# Reading a nanobody interface on a DUF4178 domain

How does a binder grip a surface that mixes grease with negative charge? Our target, a DUF4178 domain-containing protein from Thermodesulfobacteriota, offers hydrophobic side chains and small glycines among acidic and polar groups. A nanobody must cover the oily parts without stranding a buried charge.

Target sequence: MNSGAAPQSRRVQMGFFDIFKGGDKKTDQGPDVTGGLTLAKLQPGWMVDYDLKTWEVKAHHTYDWSEGDLTHEWQLVSGDAIIYLELEHDDVDDWSLNSLIDFSRLGQGVKTAIQQTGDPPKTIVLDGVTYYMEEMAGGSFLKNTQGPGQNLLRWSYEDDDGEKYLTIEQWGEDEFQAYLGFFVEEYQFTDILPAA

Starting nanobody: QVQLVESGGGLVQAGGSLTLSCVASGRTYSVVATGWFRQAPGKEREFVAAIQSISGITNYADSVKGRFTISRDDAKNTVYLQMNSLKPEETAVYYCAAQTGPGDIRSSEGYKYWGQGTQVTVSS

The predicted pose of the binder on its target:
Amino acid sequence: MNSGAAPQSRRVQMGFFDIFKGGDKKTDQGPDVTGGLTLAKLQPGWMVDYDLKTWEVKAHHTYDWSEGDLTHEWQLVSGDAIIYLELEHDDVDDWSLNSLIDFSRLGQGVKTAIQQTGDPPKTIVLDGVTYYMEEMAGGSFLKNTQGPGQNLLRWSYEDDDGEKYLTIEQWGEDEFQAYLGFFVEEYQFTDILPAA
Amino acid sequence: QVQLVESGGGLVQAGGSLTLSCVASGRTYSVVATGWFRQAPGKEREFVAAIQSISGITNYADSVKGRFTISRDDAKNTVYLQMNSLKPEETAVYYCAAQTGPGDIRSSEGYKYWGQGTQVTVSS
């Protein structure tokens, strides 16, 4: 049973922005030094400052949800810390930082619900926070932004304020991942340094 | 965009068996569930069976449980409906449908893309 996951409540436009429009056609130009170093241009090997740490970009992946709906993901590493920066294009750019969590922290029965009914619960309580399902999609994960893709299902949850996110992904009948995340603003990332 | 093409319909005697196929093309990765519906002359389209893309969870209308089996072959982007012990009242056009977002898996309103249908006729 596929439930009617709640629509994205804060989105005004259901169309898609492609922040990389025209960016996939390389024209042998160097970075645009007058305005060229934006967060969306991060590539493996680059560095960026966030939260008083310097992060190395280890990977850049995309999720294709069809109809031009792409989510970009950068794996950022600082020492032992690993976080996933995501960009979802909608009527505006939505940035989030996400961390992998042990799926068992979601509580007993979430995996079983998916395996038995096809959907996780509409609400999930984790660490005293209630998360409400907002979106569900099938998509294709493109490692290094290249094919062939790997199929997945993603359920996206938000707390009451829309500030904290919980993401559940199913990659196979018994293959699940979960992430906790939160909204971030692009200006919080500074000192972008292209690879040496 | 997802395109669906059904095949395998035809004439069969009551008590017989028939296998329908639904081949999907286009952006098949966006399909979260594939369903079969049927419509007899003068009747509303009704749910028959569905299978979810990743989980493989199946759903059946009560009238077909134990006789029909839905399955999939991901390598061929094909969903099958094996129909056994067919009854004359199951004569209908059978439609394959794809769900690409939230919606009730048992309701035709939950499916965005549809095939053109294949005729199944069960003779008494």

Structures and effects on binding are all computed here, not measured. Numbering runs sequentially along each chain, with no antibody scheme. Each mutant changes the nanobody in one place and is compared with the incumbent, the best design so far.

## Y29Q

Q: The binder's Y29, in CDR1, hydrogen-bonds to target D64 and lies against D64, S66, G139 and S140. Does Y29Q strengthen the hold?

A: No, predicted binding gets far weaker, and no reliable pose emerges. Glutamine can still donate a hydrogen bond, but probably cannot replace the broad ring resting on these small residues.

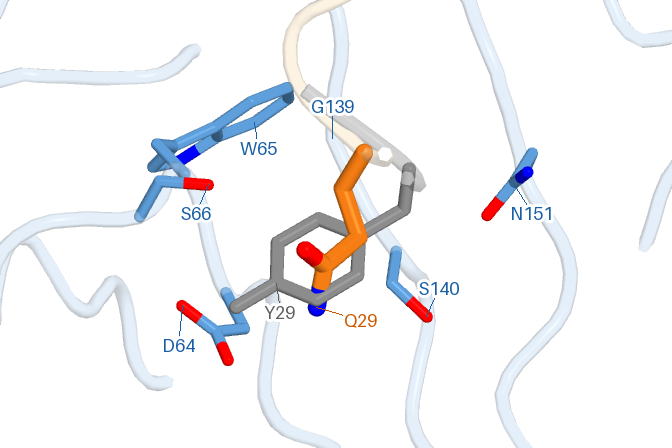
Y29Q near target D64, S66, G139 and S140, with the old side chain gray, the new one orange and target residues blue. Throughout, dashed lines are the polar contacts of just the one model drawn; a bond that most other predictions lack is treated as absent in the text.

## Q99L

Q: The binder's Q99, in CDR3, makes no lasting contact with the target. Is binding lost with Q99L?

A: Yes, modelled binding declines steeply, and the docking becomes uncertain. Contacts do not explain this; the position may influence the shape of CDR3.

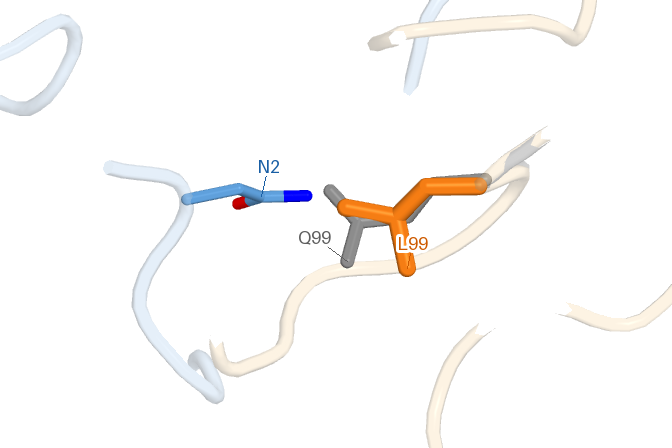
Q99L overlaid on the incumbent's pose, with target N2.

## S30F

Q: The binder's S30, in CDR1, only grazes target W65, S66 and G138. Is binding worse or better with S30F?

A: Worse, most likely: the prediction cannot settle on a pose. A phenyl ring may be too bulky for this edge.

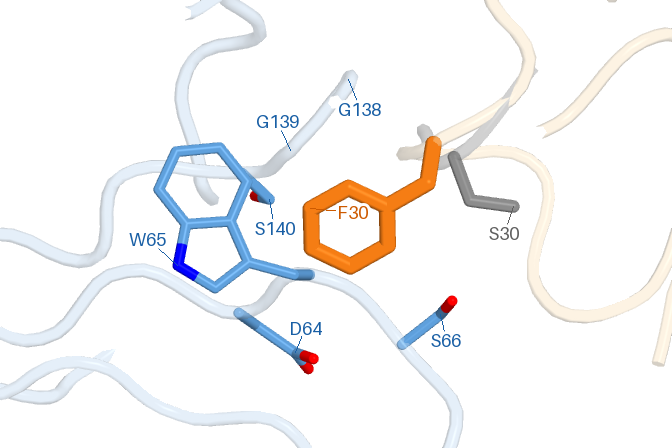
S30F overlaid on the incumbent's pose, near target W65, S66 and G138.

## S55Q

Q: The binder's S55, in CDR2, brushes target Q170 and E173. Does S55Q tighten the grip?

A: No, the computed grip weakens, with no dependable placement. Glutamine offers longer reach for hydrogen bonding, but there may be no room for it.

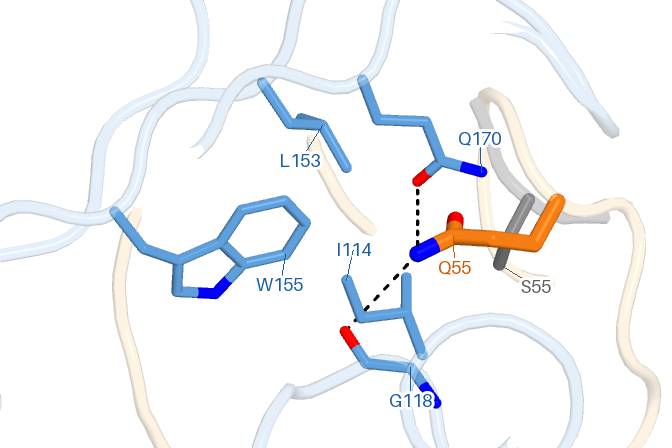
S55Q with target I114, G118, L153, W155 and Q170.

## G101I

Q: The binder's G101, in CDR3, has no steady partner on the target. Does G101I cost binding?

A: Yes, predicted binding falls sharply, and the pose is in doubt. No lost contact accounts for it, though branched isoleucine may forbid a backbone bend that glycine allows.

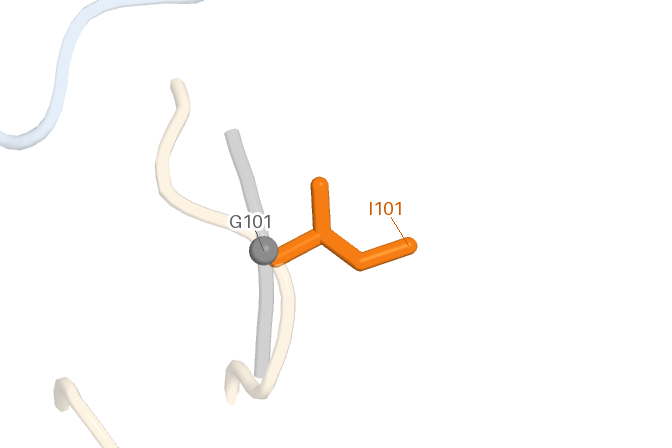
G101I overlaid on the incumbent's pose, with no target residue close enough to draw.

## N59D

Q: The binder's N59, in CDR2, also lacks a stable target contact. Which way does N59D move binding?

A: The model says worse and finds no trustworthy pose. The shape hardly changes, so the new negative charge may be unwelcome near an acidic target, though no contact shows this.

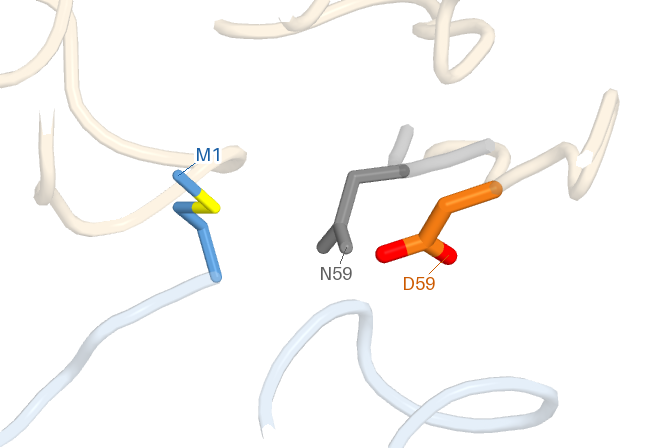
N59D with target M1.

## I54Y

Q: The binder's I54, in CDR2, nestles against target N151, L152, L153, Q170 and G172. Does I54Y strengthen the hold?

A: No, binding is predicted to be much weaker, without a convincing pose. The patch seems to suit a compact aliphatic group better than a long, rigid ring.

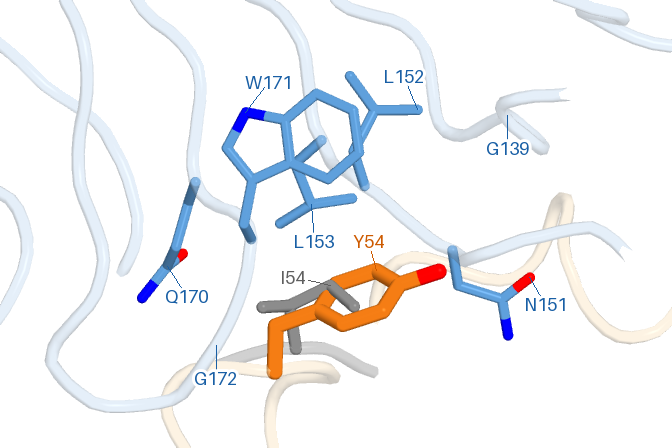
I54Y among target N151, L152, L153, Q170 and G172.

## Q99R

Q: Return to the binder's Q99, with no steady target contact. Is binding lost with Q99R?

A: No, the model shows a large gain, and this mutant becomes the incumbent. R99 itself finds no lasting partner, but binder Y29 gains a backbone-to-backbone hydrogen bond with target G139, and binder P102 settles on target M136. Arginine may organize the loops or complement the target's negative charge. Leucine, being nonpolar, could lack both effects, but the contacts leave the cause open.

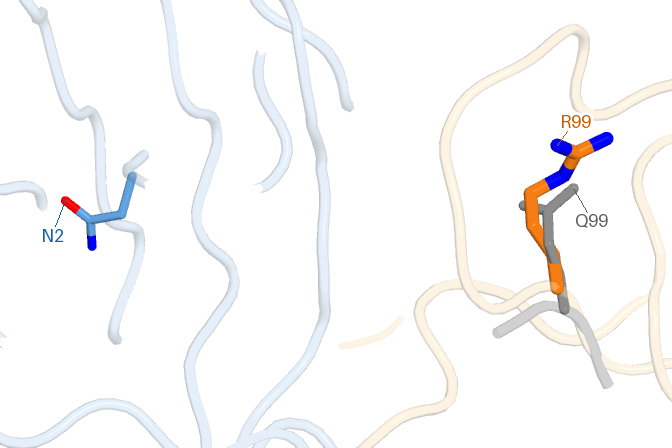
Q99R with target N2.

## I57V

Q: In the incumbent, CDR2 residue I57 rests on target Q115, Q116 and T117, in a helix. Is binding worse or better with I57V?

A: Better, by the prediction, so I57V joins Q99R. Valine keeps those contacts and adds target G118. Being one carbon smaller, it probably lets the loop sit closer while remaining nonpolar.

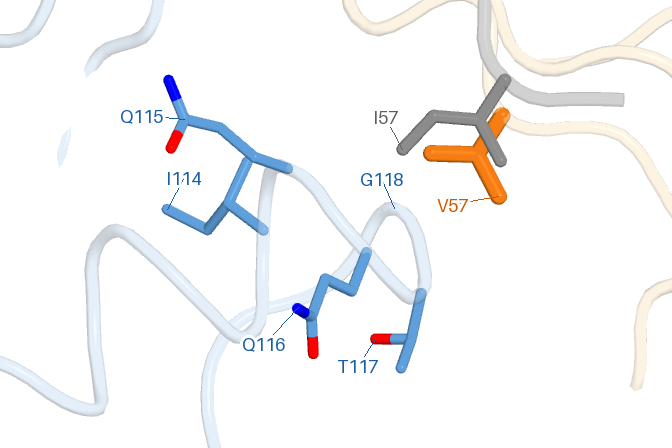
I57V beside target Q115, Q116, T117 and G118.

## S55G

Q: The binder's S55 now lightly touches target I114, G118, Q170 and E173. Does S55G improve the hold?

A: Yes, modelled binding strengthens, and S55G is carried forward too. Glycine only skims target Q170 and E173, but neighbouring binder I54 now reaches target W171. Removing the side chain may relieve crowding or ease the turn, seating I54 more fully.

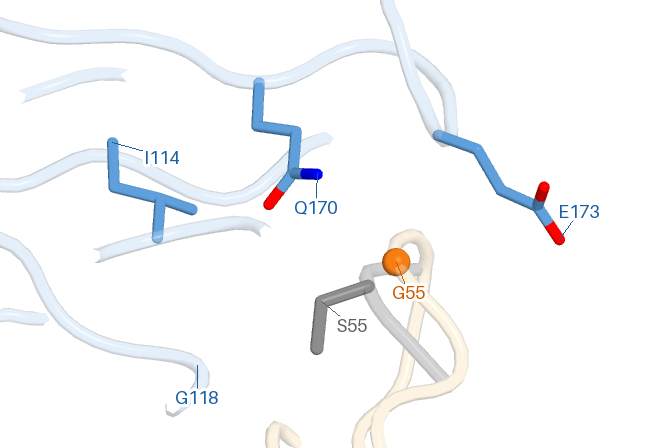
S55G near target I114, G118, Q170 and E173.

## I54M

Q: The binder's I54 now meets target N151, L152, L153, Q170, W171 and G172. Is binding lost with I54M?

A: Yes, predicted binding declines. Methionine keeps the other contacts but loses target W171. Hydrophobicity alone seems insufficient: a flexible, unbranched chain probably fills this patch less snugly.

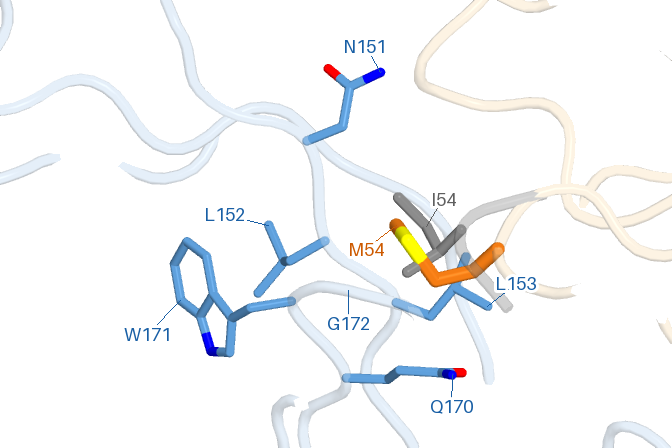
I54M among target N151, L152, L153, Q170, W171 and G172.

## T100V

Q: The binder's T100, in CDR3, grazes target M136 and A137. Does T100V make binding worse or better?

A: Most likely neither: the computed result is about the same, and the incumbent stays. Valine brushes only target M136. Trading a hydroxyl for a methyl preserves the shape and apparently matters little at this fringe.

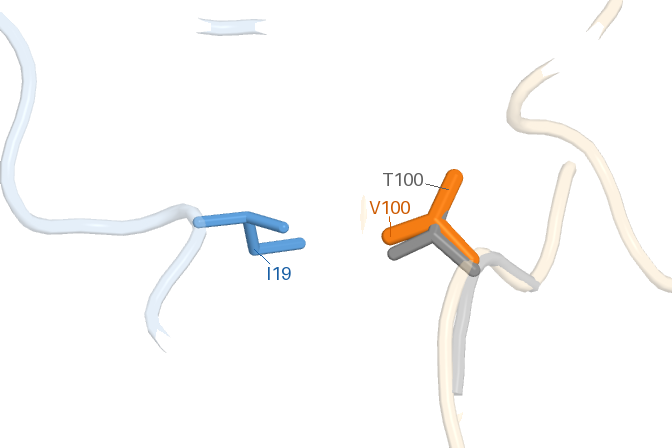
T100V with target I19.

## I54P

Q: The binder's I54 still covers the target patch around L153 and W171. Does I54P strengthen binding?

A: No, expected binding drops greatly, and the placement is unreliable. Proline has less reach and constrains the backbone, so it may spoil both the packing and the loop's shape.

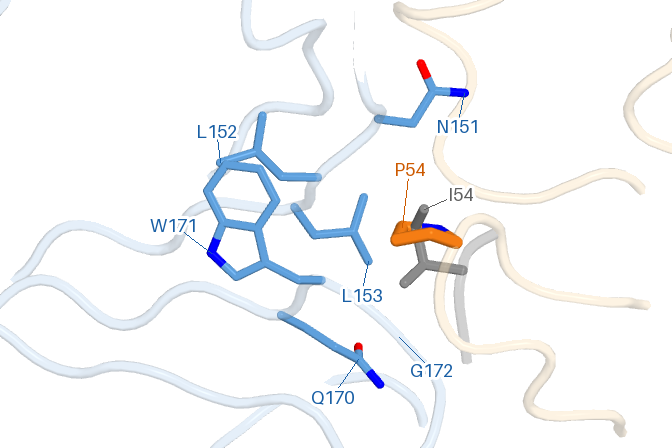
I54P among target N151, L152, L153, Q170, W171 and G172.

## G55R

Q: The binder's G55 sits lightly against target Q170 and E173. Is binding lost with G55R?

A: Yes, the predicted loss is large, and no credible pose remains. Arginine could in principle pair with target E173, but its bulk probably does not fit this turn.

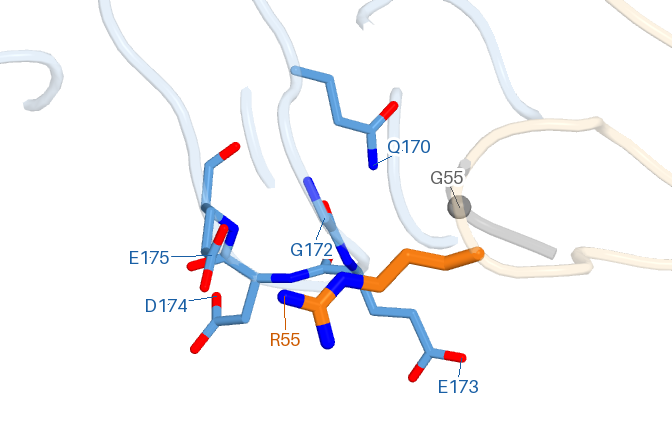
G55R overlaid on the incumbent's pose, near target Q170, E173, D174 and E175.

## G55A

Q: Suppose the binder's G55, skimming target Q170 and E173, gains just a methyl. Is binding worse or better with G55A?

A: Worse, the model suggests. Alanine also brushes target I114, while binder I54 loses target N151 and W171. Even a methyl appears to nudge the neighbour out of its seat.

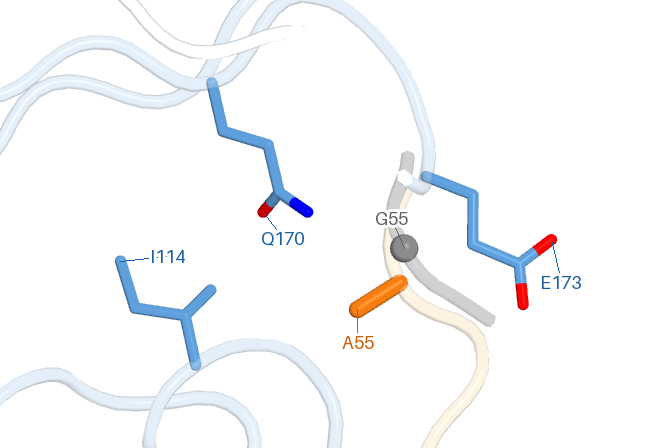
G55A near target I114, Q170 and E173.

## G55T

Q: Threonine would put a hydroxyl at the binder's G55, beside target Q170 and E173. Does G55T strengthen the hold?

A: No, computed binding is far weaker. Threonine grazes target I114 as well, and binder Q52 gains a hydrogen bond to the backbone of target T117. But binder V32, I54 and V57 lose target A137, W171 and G118, respectively. The branched side chain probably shifts the fit, costing more packing than a hydrogen bond repays.

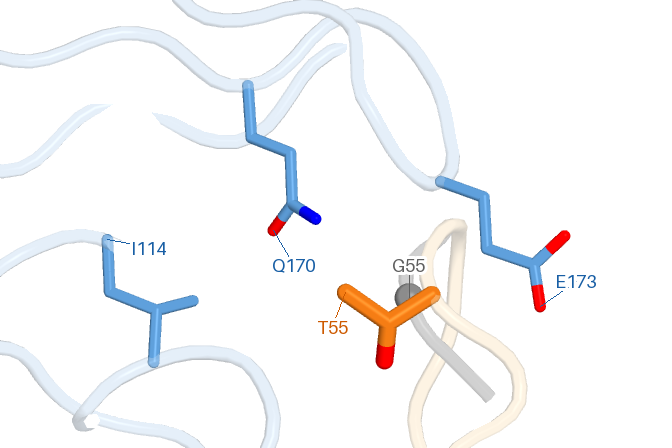
G55T near target I114, Q170 and E173.

## V57E

Q: The binder's V57 lies along target Q115, Q116, T117 and G118. Is binding lost with V57E?

A: Yes, modelled binding declines severely. Glutamate retains only target Q115. Binder G103 gains a backbone hydrogen bond to target D119, but binder V32 and Q52 lose their packing on target A137 and G118, and binder Y113 loses its hydrogen bond to target E67. A carboxylate is costly to bury and may be repelled by target E173, unsettling the wider interface.

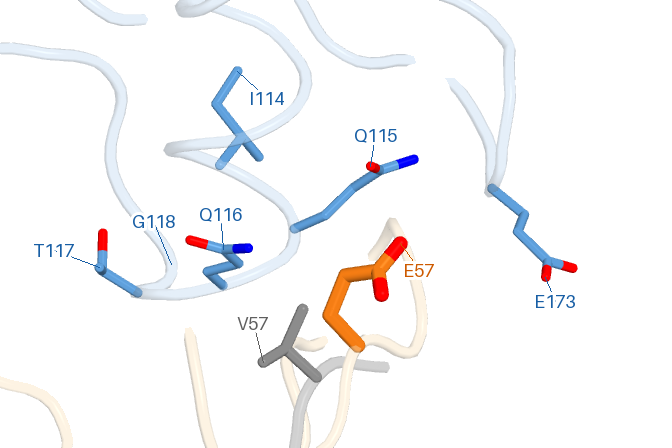
V57E with target Q115, Q116, T117, G118 and E173.

## The resulting design and what the target favors

The best design is S55G/I57V/Q99R. It is predicted to bind far better than the starting nanobody, and its modelled interface is confident.

Final sequence: QVQLVESGGGLVQAGGSLTLSCVASGRTYSVVATGWFRQAPGKEREFVAAIQSIGGVTNYADSVKGRFTISRDDAKNTVYLQMNSLKPEETAVYYCAARTGPGDIRSSEGYKYWGQGTQVTVSS

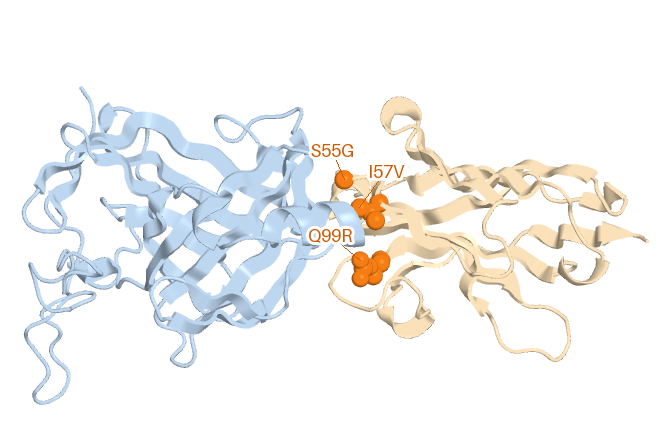
The final complex, with the target pale blue, the binder pale orange and the side chains changed from the start as orange spheres.

At the target's acidic edge, the predictions favor positive charges and hydrogen-bond donors. Binder R27 forms a salt bridge with target D64, while binder K112 and Y113 engage target E67 by salt bridge and hydrogen bond. These positions were never mutated, so their value is inferred from contacts, as is that of binder V32 and P102 on target M136. Binder position 29 favors tyrosine over glutamine, with its ring on target G139 and S140 and its hydrogen bond to D64.

In CDR2, the predictions favor a close fit: isoleucine at 54 against the target patch around L153 and W171, glycine at 55, and small, nonpolar valine at 57 against target Q115 to G118. In CDR3, they favor arginine at 99 and glycine at 101, although neither has a steady target contact, and they accept threonine or valine at 100.

They disfavor a bulky ring at binder position 30, tyrosine, methionine or proline at 54, every side chain tried at 55, acidic residues at 57 or 59, leucine at 99 and isoleucine at 101.